# Fitting a Helical Minibinder to EutS

The starting design is a 63-residue minibinder that lays helices 1 and 3 against the ethanolamine utilization protein EutS from Eubacteriales.

Target sequence: MEFQNKQRIIQEFVPGKQVTMAHLIANPDGDIYKKLGVVGDVRGALGILTITPSEAAIIGADVAVKAAEVSLVFVDRFSGSLVICGDVASVEASLKAVLDVLEHTLKFTPTEITRS

Starting design: PSKKEMAKRIFVLAAQAASGNEEAEREAESILKRAEKEDPEFGEDLREIVEIFEKIKEKRRNN

Predicted complex (target, then binder):
Amino acid sequence: MEFQNKQRIIQEFVPGKQVTMAHLIANPDGDIYKKLGVVGDVRGALGILTITPSEAAIIGADVAVKAAEVSLVFVDRFSGSLVICGDVASVEASLKAVLDVLEHTLKFTPTEITRS
Amino acid sequence: PSKKEMAKRIFVLAAQAASGNEEAEREAESILKRAEKEDPEFGEDLREIVEIFEKIKEKRRNN
Repeated sequence: MEFQNKQRIIQEFVPGKQVTMAHLIANPDGDIYKKLGVVGDVRGALGILTITPSEAAIIGADVAVKAAEVSLVFVDRFSGSLVICGDVASVEASLKAVLDVLEHTLKFTPTEITRS
Repeated sequence: PSKKEMAKRIFVLAAQAASGNEEAEREAESILKRAEKEDPEFGEDLREIVEIFEKIKEKRRNN
């Protein structure tokens, strides 16, 4: 008996499990950290993820800092936003790691990393 | 809320708006208008944050 109804519906149609934006800003304006109210010498490329459901941003933050040499600029579990900084290669590696874990372990719909 | 917290909130709302969240877009604009009225220099700082995401949104739509 196929049981496509409940089990497969749960796996295929959990609404809102997705990464809604993944973006890398390779050379942000030098004042962006100051405008975000970050204290200290937080510099470099910015990586930005918005994740739904928003609580998964905490998981994303943990994966991100373990995957590469990046710093958290901020994480907001209520809006699902995660912002990291570091050199371009580290930020890119970190974004890819988060997308991989969310897609393959947690079944989130991924998105492409956009760049500016 | 402090200026730092308001800037973080605007950054988050702008990211959500760039992903198509119209409610986030309205909230961000409401906060921007109040901030600009009360402190024009700070309001300009917040608008610059929003412009980062507007550029991101334009690139995604042009693909």

Every structure and binding effect here is computed rather than measured, and may be mistaken.

On binder helix 1, Phe11 sits among the target's Leu36, Ile48, Phe74 and Val83, while Lys8 and Val12 also meet Phe74. On binder helix 3, Phe53 rests against the target's Met21 and Ile48, and Glu48 forms a salt bridge with target Lys35. Each design is built on the best so far, the template, and substitutions carry forward only when the design improves on it.

## Along helix 1

Weaker or stronger: the binder with K4R and V12M? Neither, by prediction. Arg4 makes the same hydrogen bond to the backbone of target Gly37 that lysine does. Met12 gives up the target's Phe74 and Ser81 for Asp76, while binder Gln16 picks up target Thr50 and Ser81. The gains and losses seem to cancel.

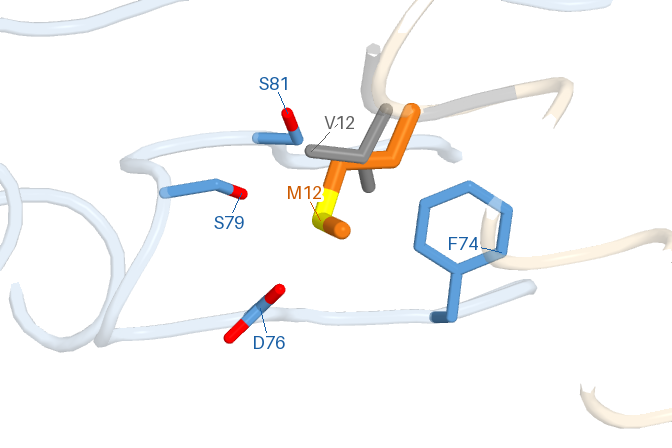
V12M is shown beside target Phe74, Asp76, Ser79 and Ser81, with the old side chain gray, the new one orange and target residues blue. Here and below, any dashes link polar atoms that lie close in one sampled model; a bond that most other predictions lack is treated as absent in the text.

If we make K4Y, K8L and V12W, do we lose affinity? Yes, predicted affinity falls. The original residues touch the target's Gly37, Phe74, Ser79 and Ser81, but this design cannot be placed reliably. Added bulk or lost positive charge could be responsible, and we cannot single out one substitution.

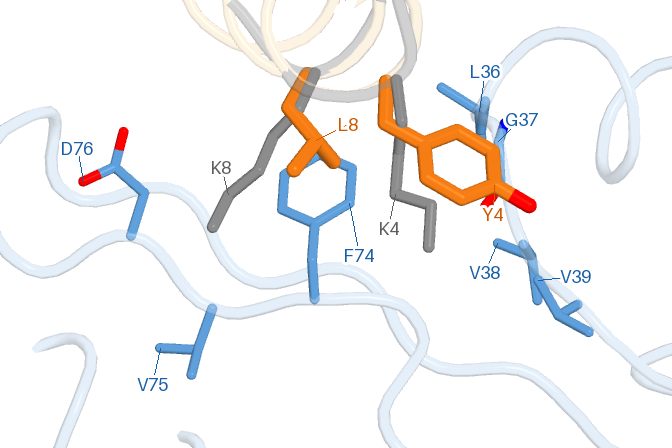
K4Y and K8L are laid onto the template's pose, near target Leu36, Gly37 and Phe74.

Can you say whether A18T raises binding? It doesn't; modelled binding is flat. Binder Ala18 only grazes target Met21, and the larger threonine settles against it, apparently adding too little to matter.

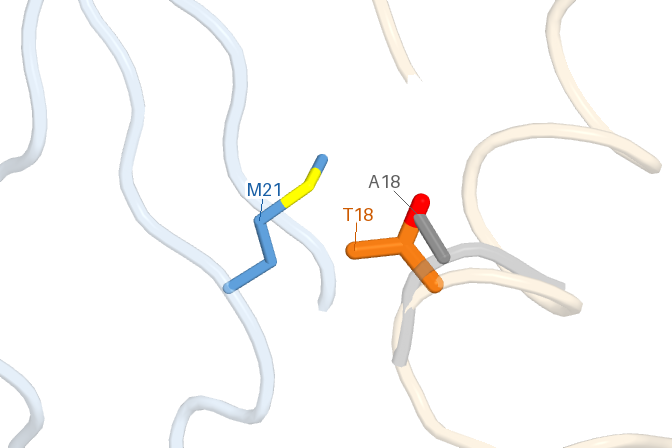
A18T is shown with target Met21.

Is the binder with K4T and Q16S weaker or stronger? Neither, in the model. The shorter side chains lose their hydrogen bonds to the target backbone at Gly37 and Ser79, and Ser16 has no lasting partner. This suggests that those bonds contribute little in the starting pose.

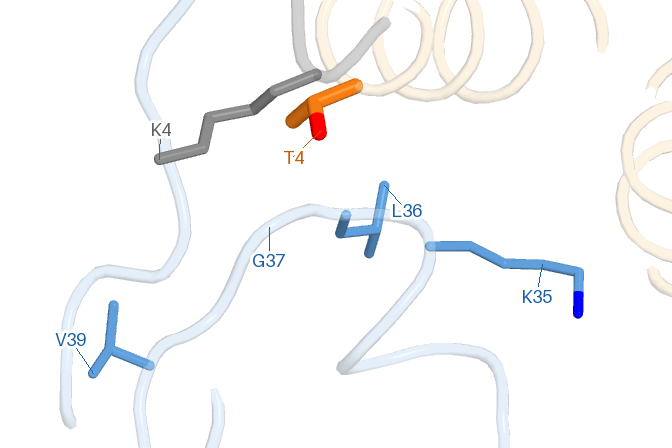
K4T is shown with target Lys35, Leu36, Gly37 and Val39.

Does F11L cost us affinity? No, predicted affinity is kept. Leucine meets the same target residues as phenylalanine: Leu36, Ile48, Phe74 and Val83. The binder shifts, bringing its Ala15 onto target Met21 and breaking the bond from its Gln16 to target Ser79. Here a nonpolar side chain seems to suffice without an aromatic ring.

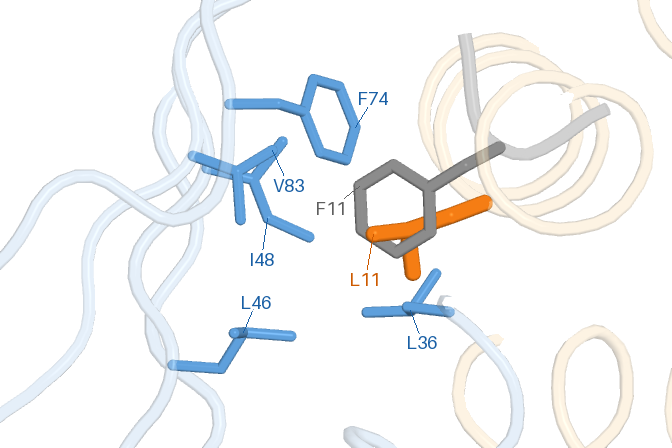
F11L is shown among target Leu36, Leu46, Ile48, Phe74 and Val83.

## The binder's N-terminal end and the target's helix

Does A7M raise binding? It doesn't; the prediction stays level. Methionine lies against the target's Lys35 and Leu36, which alanine hardly reaches. As at binder position 18, more contact need not mean a better design.

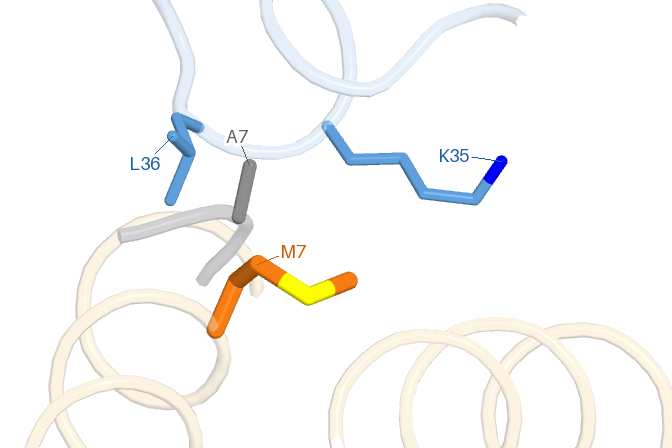
A7M is shown beside target Lys35 and Leu36.

Weaker or stronger with P1M? Neither is predicted. In this terminal loop, neither proline nor methionine keeps hold of the target. Binder Lys59 also slips off target Ser116, at no evident cost.

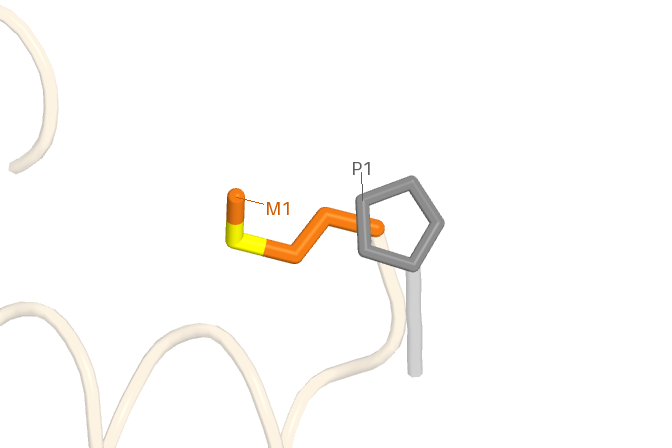
P1M is shown with no target residue near enough to draw.

If we make K8R, do we lose affinity? No, we gain a great deal in the prediction, and this design becomes the template. Where lysine leans on target Phe74, arginine also lies against target Leu36 and hydrogen-bonds to its backbone. Its flat guanidinium group plausibly suits a spot that offers both nonpolar surface and a carbonyl at a helix end. The binder shifts too: its Phe11 gains target Ile32 and Leu46, and its Ala15 gains target Met21, though some packing on target Lys35 is lost.

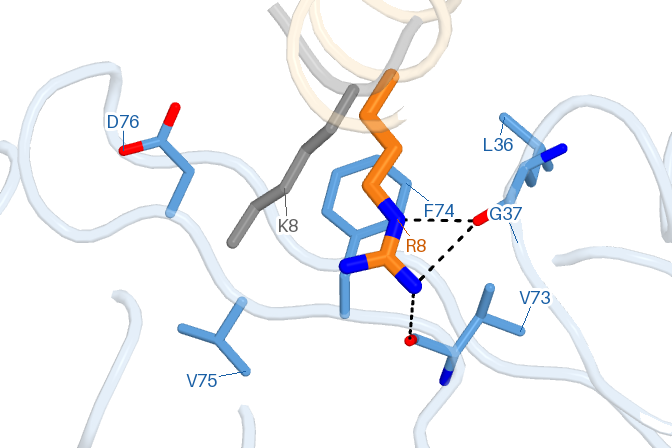
K8R is shown with target Leu36, Gly37, Val73 and Phe74.

Would you say that R8A, R9N and I52T together raise binding? They don't; they lower predicted binding sharply, leaving no dependable pose. Alanine cannot reproduce the reach of binder Arg8 to target Leu36 and Phe74, a likely cause. But threonine also replaces the isoleucine that covers target Ile32, and even binder Arg9, with no regular target contact, could matter indirectly.

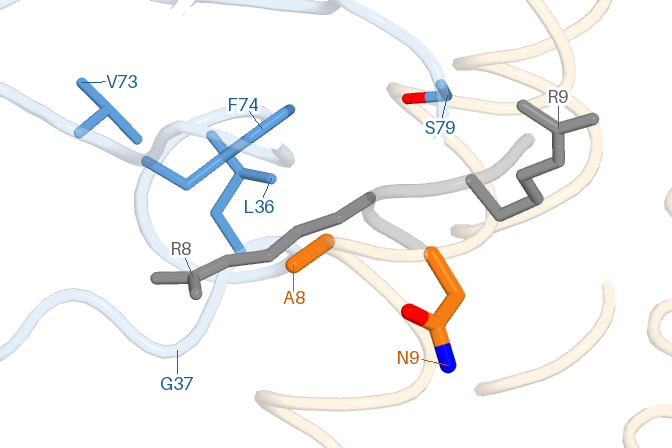
R8A and R9N are shown with target Leu36, Val73, Phe74 and Ser79.

Weaker or stronger: the binder with P1M, R8K and Q16L? Much weaker, by prediction. Lys8 merely brushes target Leu36, without arginine's hydrogen bond. Leu16 leaves the target's Met21 and Thr50 for Ser79, and Met1 stays unengaged. Since K8R alone helps so much, reversing it probably explains much of the fall, though Q16L may contribute.

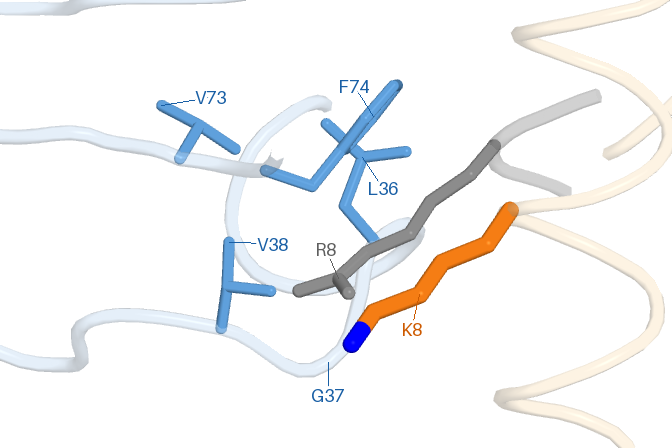
R8K is shown with target Leu36, Val38, Val73 and Phe74.

## Both helices over the target's sheet

Do we lose affinity with I56V? No, modelled affinity rises, and Val56 joins Arg8 in the template. Isoleucine touches the target's terminal Ser116, whereas valine, one carbon smaller, rests on target His23. The shorter branch may fit better against that ring.

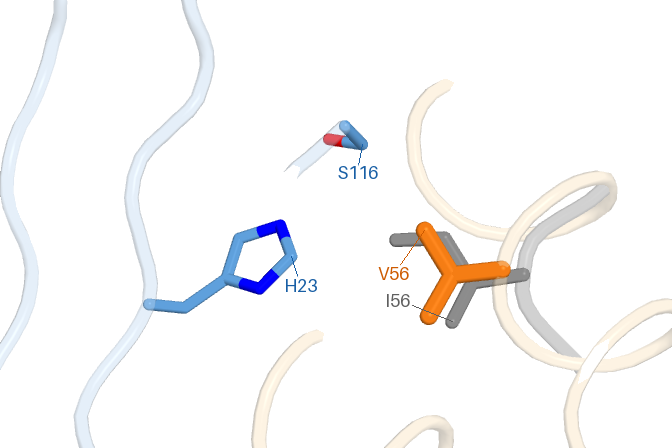
I56V is shown with target His23 and Ser116.

Does R8F raise binding? It doesn't; computed binding is about equal, so Arg8 stays. Phenylalanine loses the hydrogen bond to target Leu36 but spreads across the target's Leu36, Val38, Val73, Phe74 and Val83. Broader nonpolar packing can apparently stand in for the bond. Both residues end in a large, flat group, which lysine lacks.

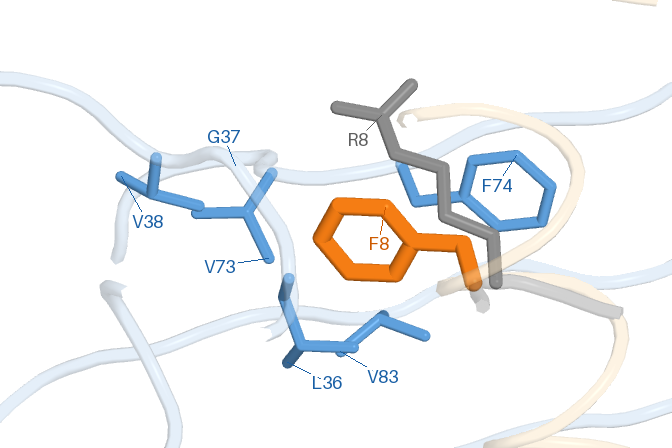
R8F is shown among target Leu36, Val38, Val73, Phe74 and Val83.

Is the binder weaker or stronger with F11N? Far weaker in the prediction, with no trustworthy placement. In the template, Phe11 is surrounded by the target's Ile25, Ile32, Leu36, Leu46, Ile48 and Val83. Those side chains offer an amide no hydrogen bonds in exchange for the water it sheds. Given the earlier tolerance of leucine, hydrophobic character seems to be what this position needs.

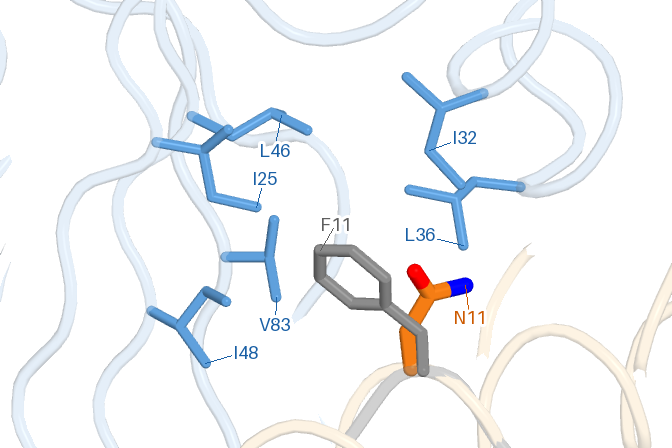
F11N is laid onto the template's pose among target Ile25, Ile32, Leu36, Leu46, Ile48 and Val83.

If we make F11Y and F53N, do we lose affinity? Yes, expected affinity falls steeply, and the pose becomes uncertain. Tyrosine would bring a hydroxyl into that nonpolar pocket, while asparagine removes the ring covering target Ile25 and Ile48. Either could do harm, and this design does not separate them.

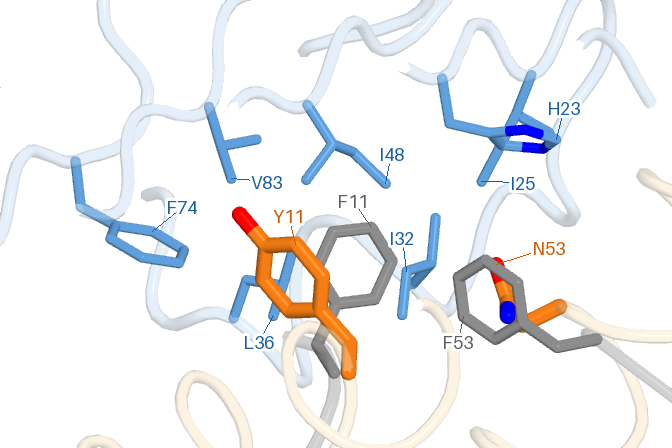
F11Y and F53N are laid onto the template's pose near target Ile25, Leu36, Ile48 and Val83.

Can you say whether Q16V, S19W and I52F raise binding? They don't; predicted binding drops a long way. Val16 keeps target Met21 but loses Thr50. Trp19 reaches the target's His23 and Thr114, where serine only skims Met21. Phe52 meets target Ile25 in place of Ile32, which binder Ile49 also releases. Uncovering Ile32 may hurt, but the contacts do not clearly explain so large a loss.

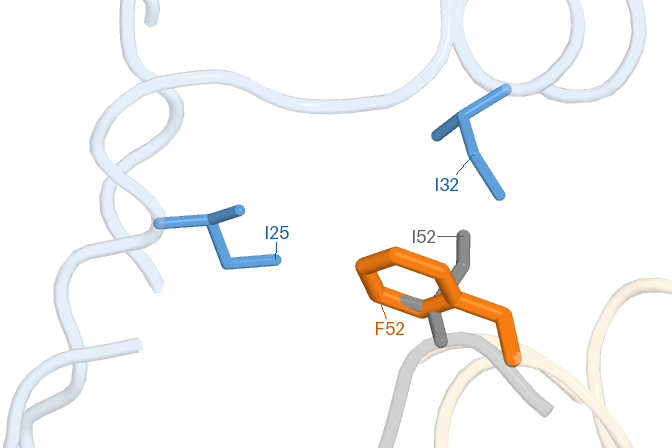
I52F is shown with target Ile25 and Ile32.

## The edges of the interface

Weaker or stronger: the binder with I10F, V12S and I52E? Stronger, by prediction, and all three enter the template. Ser12 keeps valine's contact with target Phe74 and adds hydrogen bonds to the target's Asp76, Ser79 and Ser81, a polar cluster well suited to a small hydroxyl. Glu52 trades packing on target Ile32 for a hydrogen bond to the backbone of target Asp29. Phe10, like the isoleucine before it, has no steady partner. The pose shifts, and binder Gln16 regains its bond to the backbone of target Ser79. The new polar contacts are a plausible cause, but the credit belongs to the set.

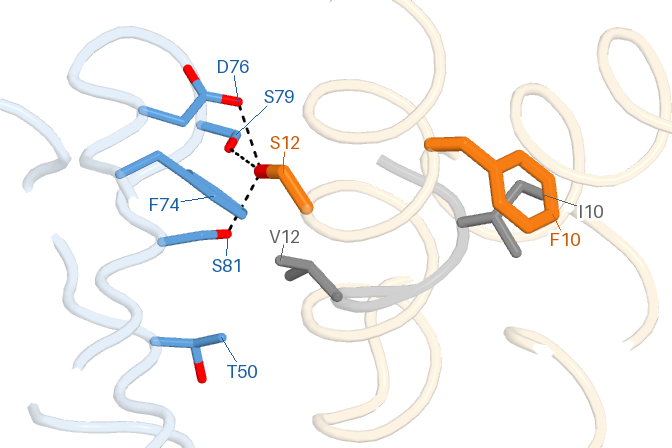
V12S and I10F are shown with target Thr50, Phe74, Asp76, Ser79 and Ser81.

Does A7T cost affinity? No, modelled affinity holds about level, and the template is unchanged. Threonine rests against target Lys35, which alanine only brushes. As with methionine here, the extra contact brings no clear benefit.

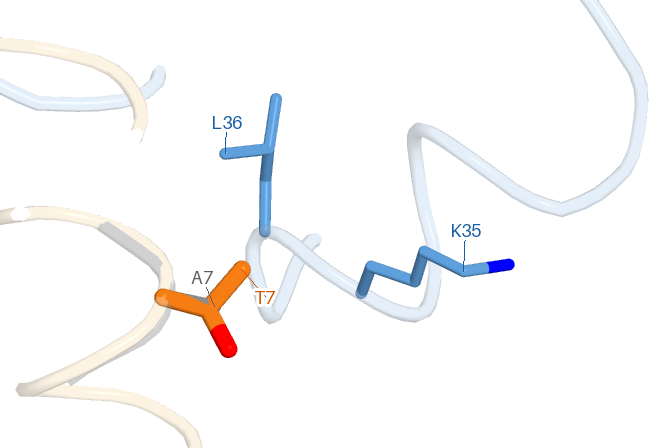
A7T is shown beside target Lys35 and Leu36.

Do A7T and K59A together raise binding? They do in the prediction, and both are kept. Thr7 again meets target Lys35. Binder Lys59 lies against the target's Arg115 and Ser116, whereas alanine touches only Ser116; binder Arg60 also loses a bond to the backbone of target Thr20. Since A7T alone is neutral, the gain points to K59A, by itself or with Thr7. Removing a positive charge beside Arg115 may relieve repulsion.

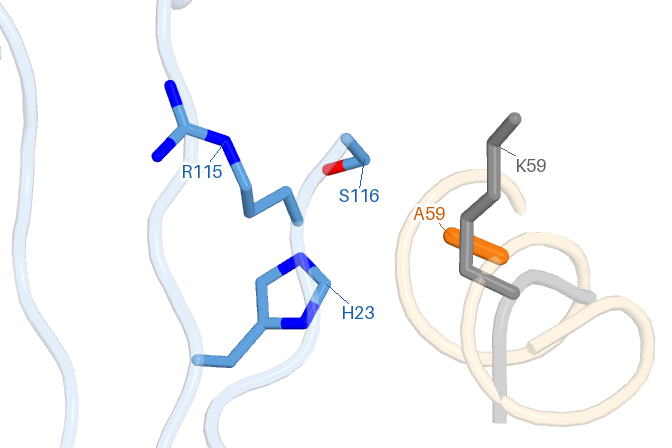
K59A is shown with target His23, Arg115 and Ser116.

## The whole interface

This last design is the best overall. It carries A7T, K8R, I10F, V12S, I52E, I56V and K59A, has a confidently modelled interface, and is predicted to bind far better than the start.

Final design: PSKKEMTRRFFSLAAQAASGNEEAEREAESILKRAEKEDPEFGEDLREIVEEFEKVKEARRNN

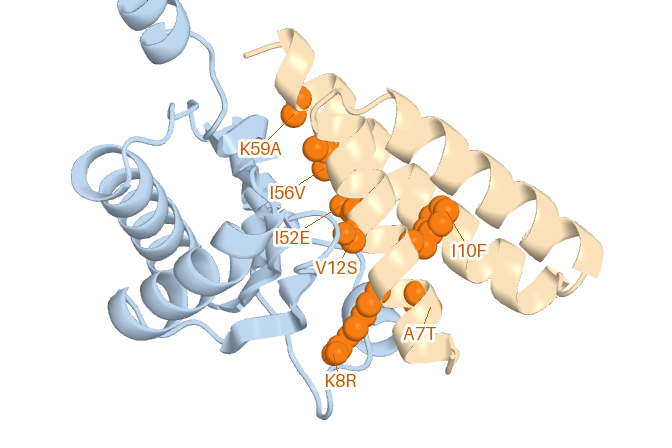
The final complex is shown with the target pale blue, the binder pale orange and side chains that differ from the start as orange spheres.

So what does EutS want from a binder? At the center, the predictions favor a hydrophobic residue at binder position 11, facing the target's Leu36, Ile48 and Val83. Phenylalanine serves, as does leucine in the starting design. At binder position 8 they favor arginine or phenylalanine, large enough to span target Leu36 and Phe74.

Around that center, they favor the binder's Ser12 and Glu52, tested only together with Phe10, for hydrogen bonds near target Asp76 and Asp29 respectively. Toward the end of helix 3 they favor smaller side chains: valine at 56 against target His23, and uncharged alanine at 59 near target Arg115.

The predictions argue against a small polar residue at binder position 11 and lysine at 8. Less certainly, because the substitutions come in groups, they favor keeping Phe53 and avoiding bulky aromatics at 12, 19 and 52. They give little reason to add contact at 7 or 18 for its own sake.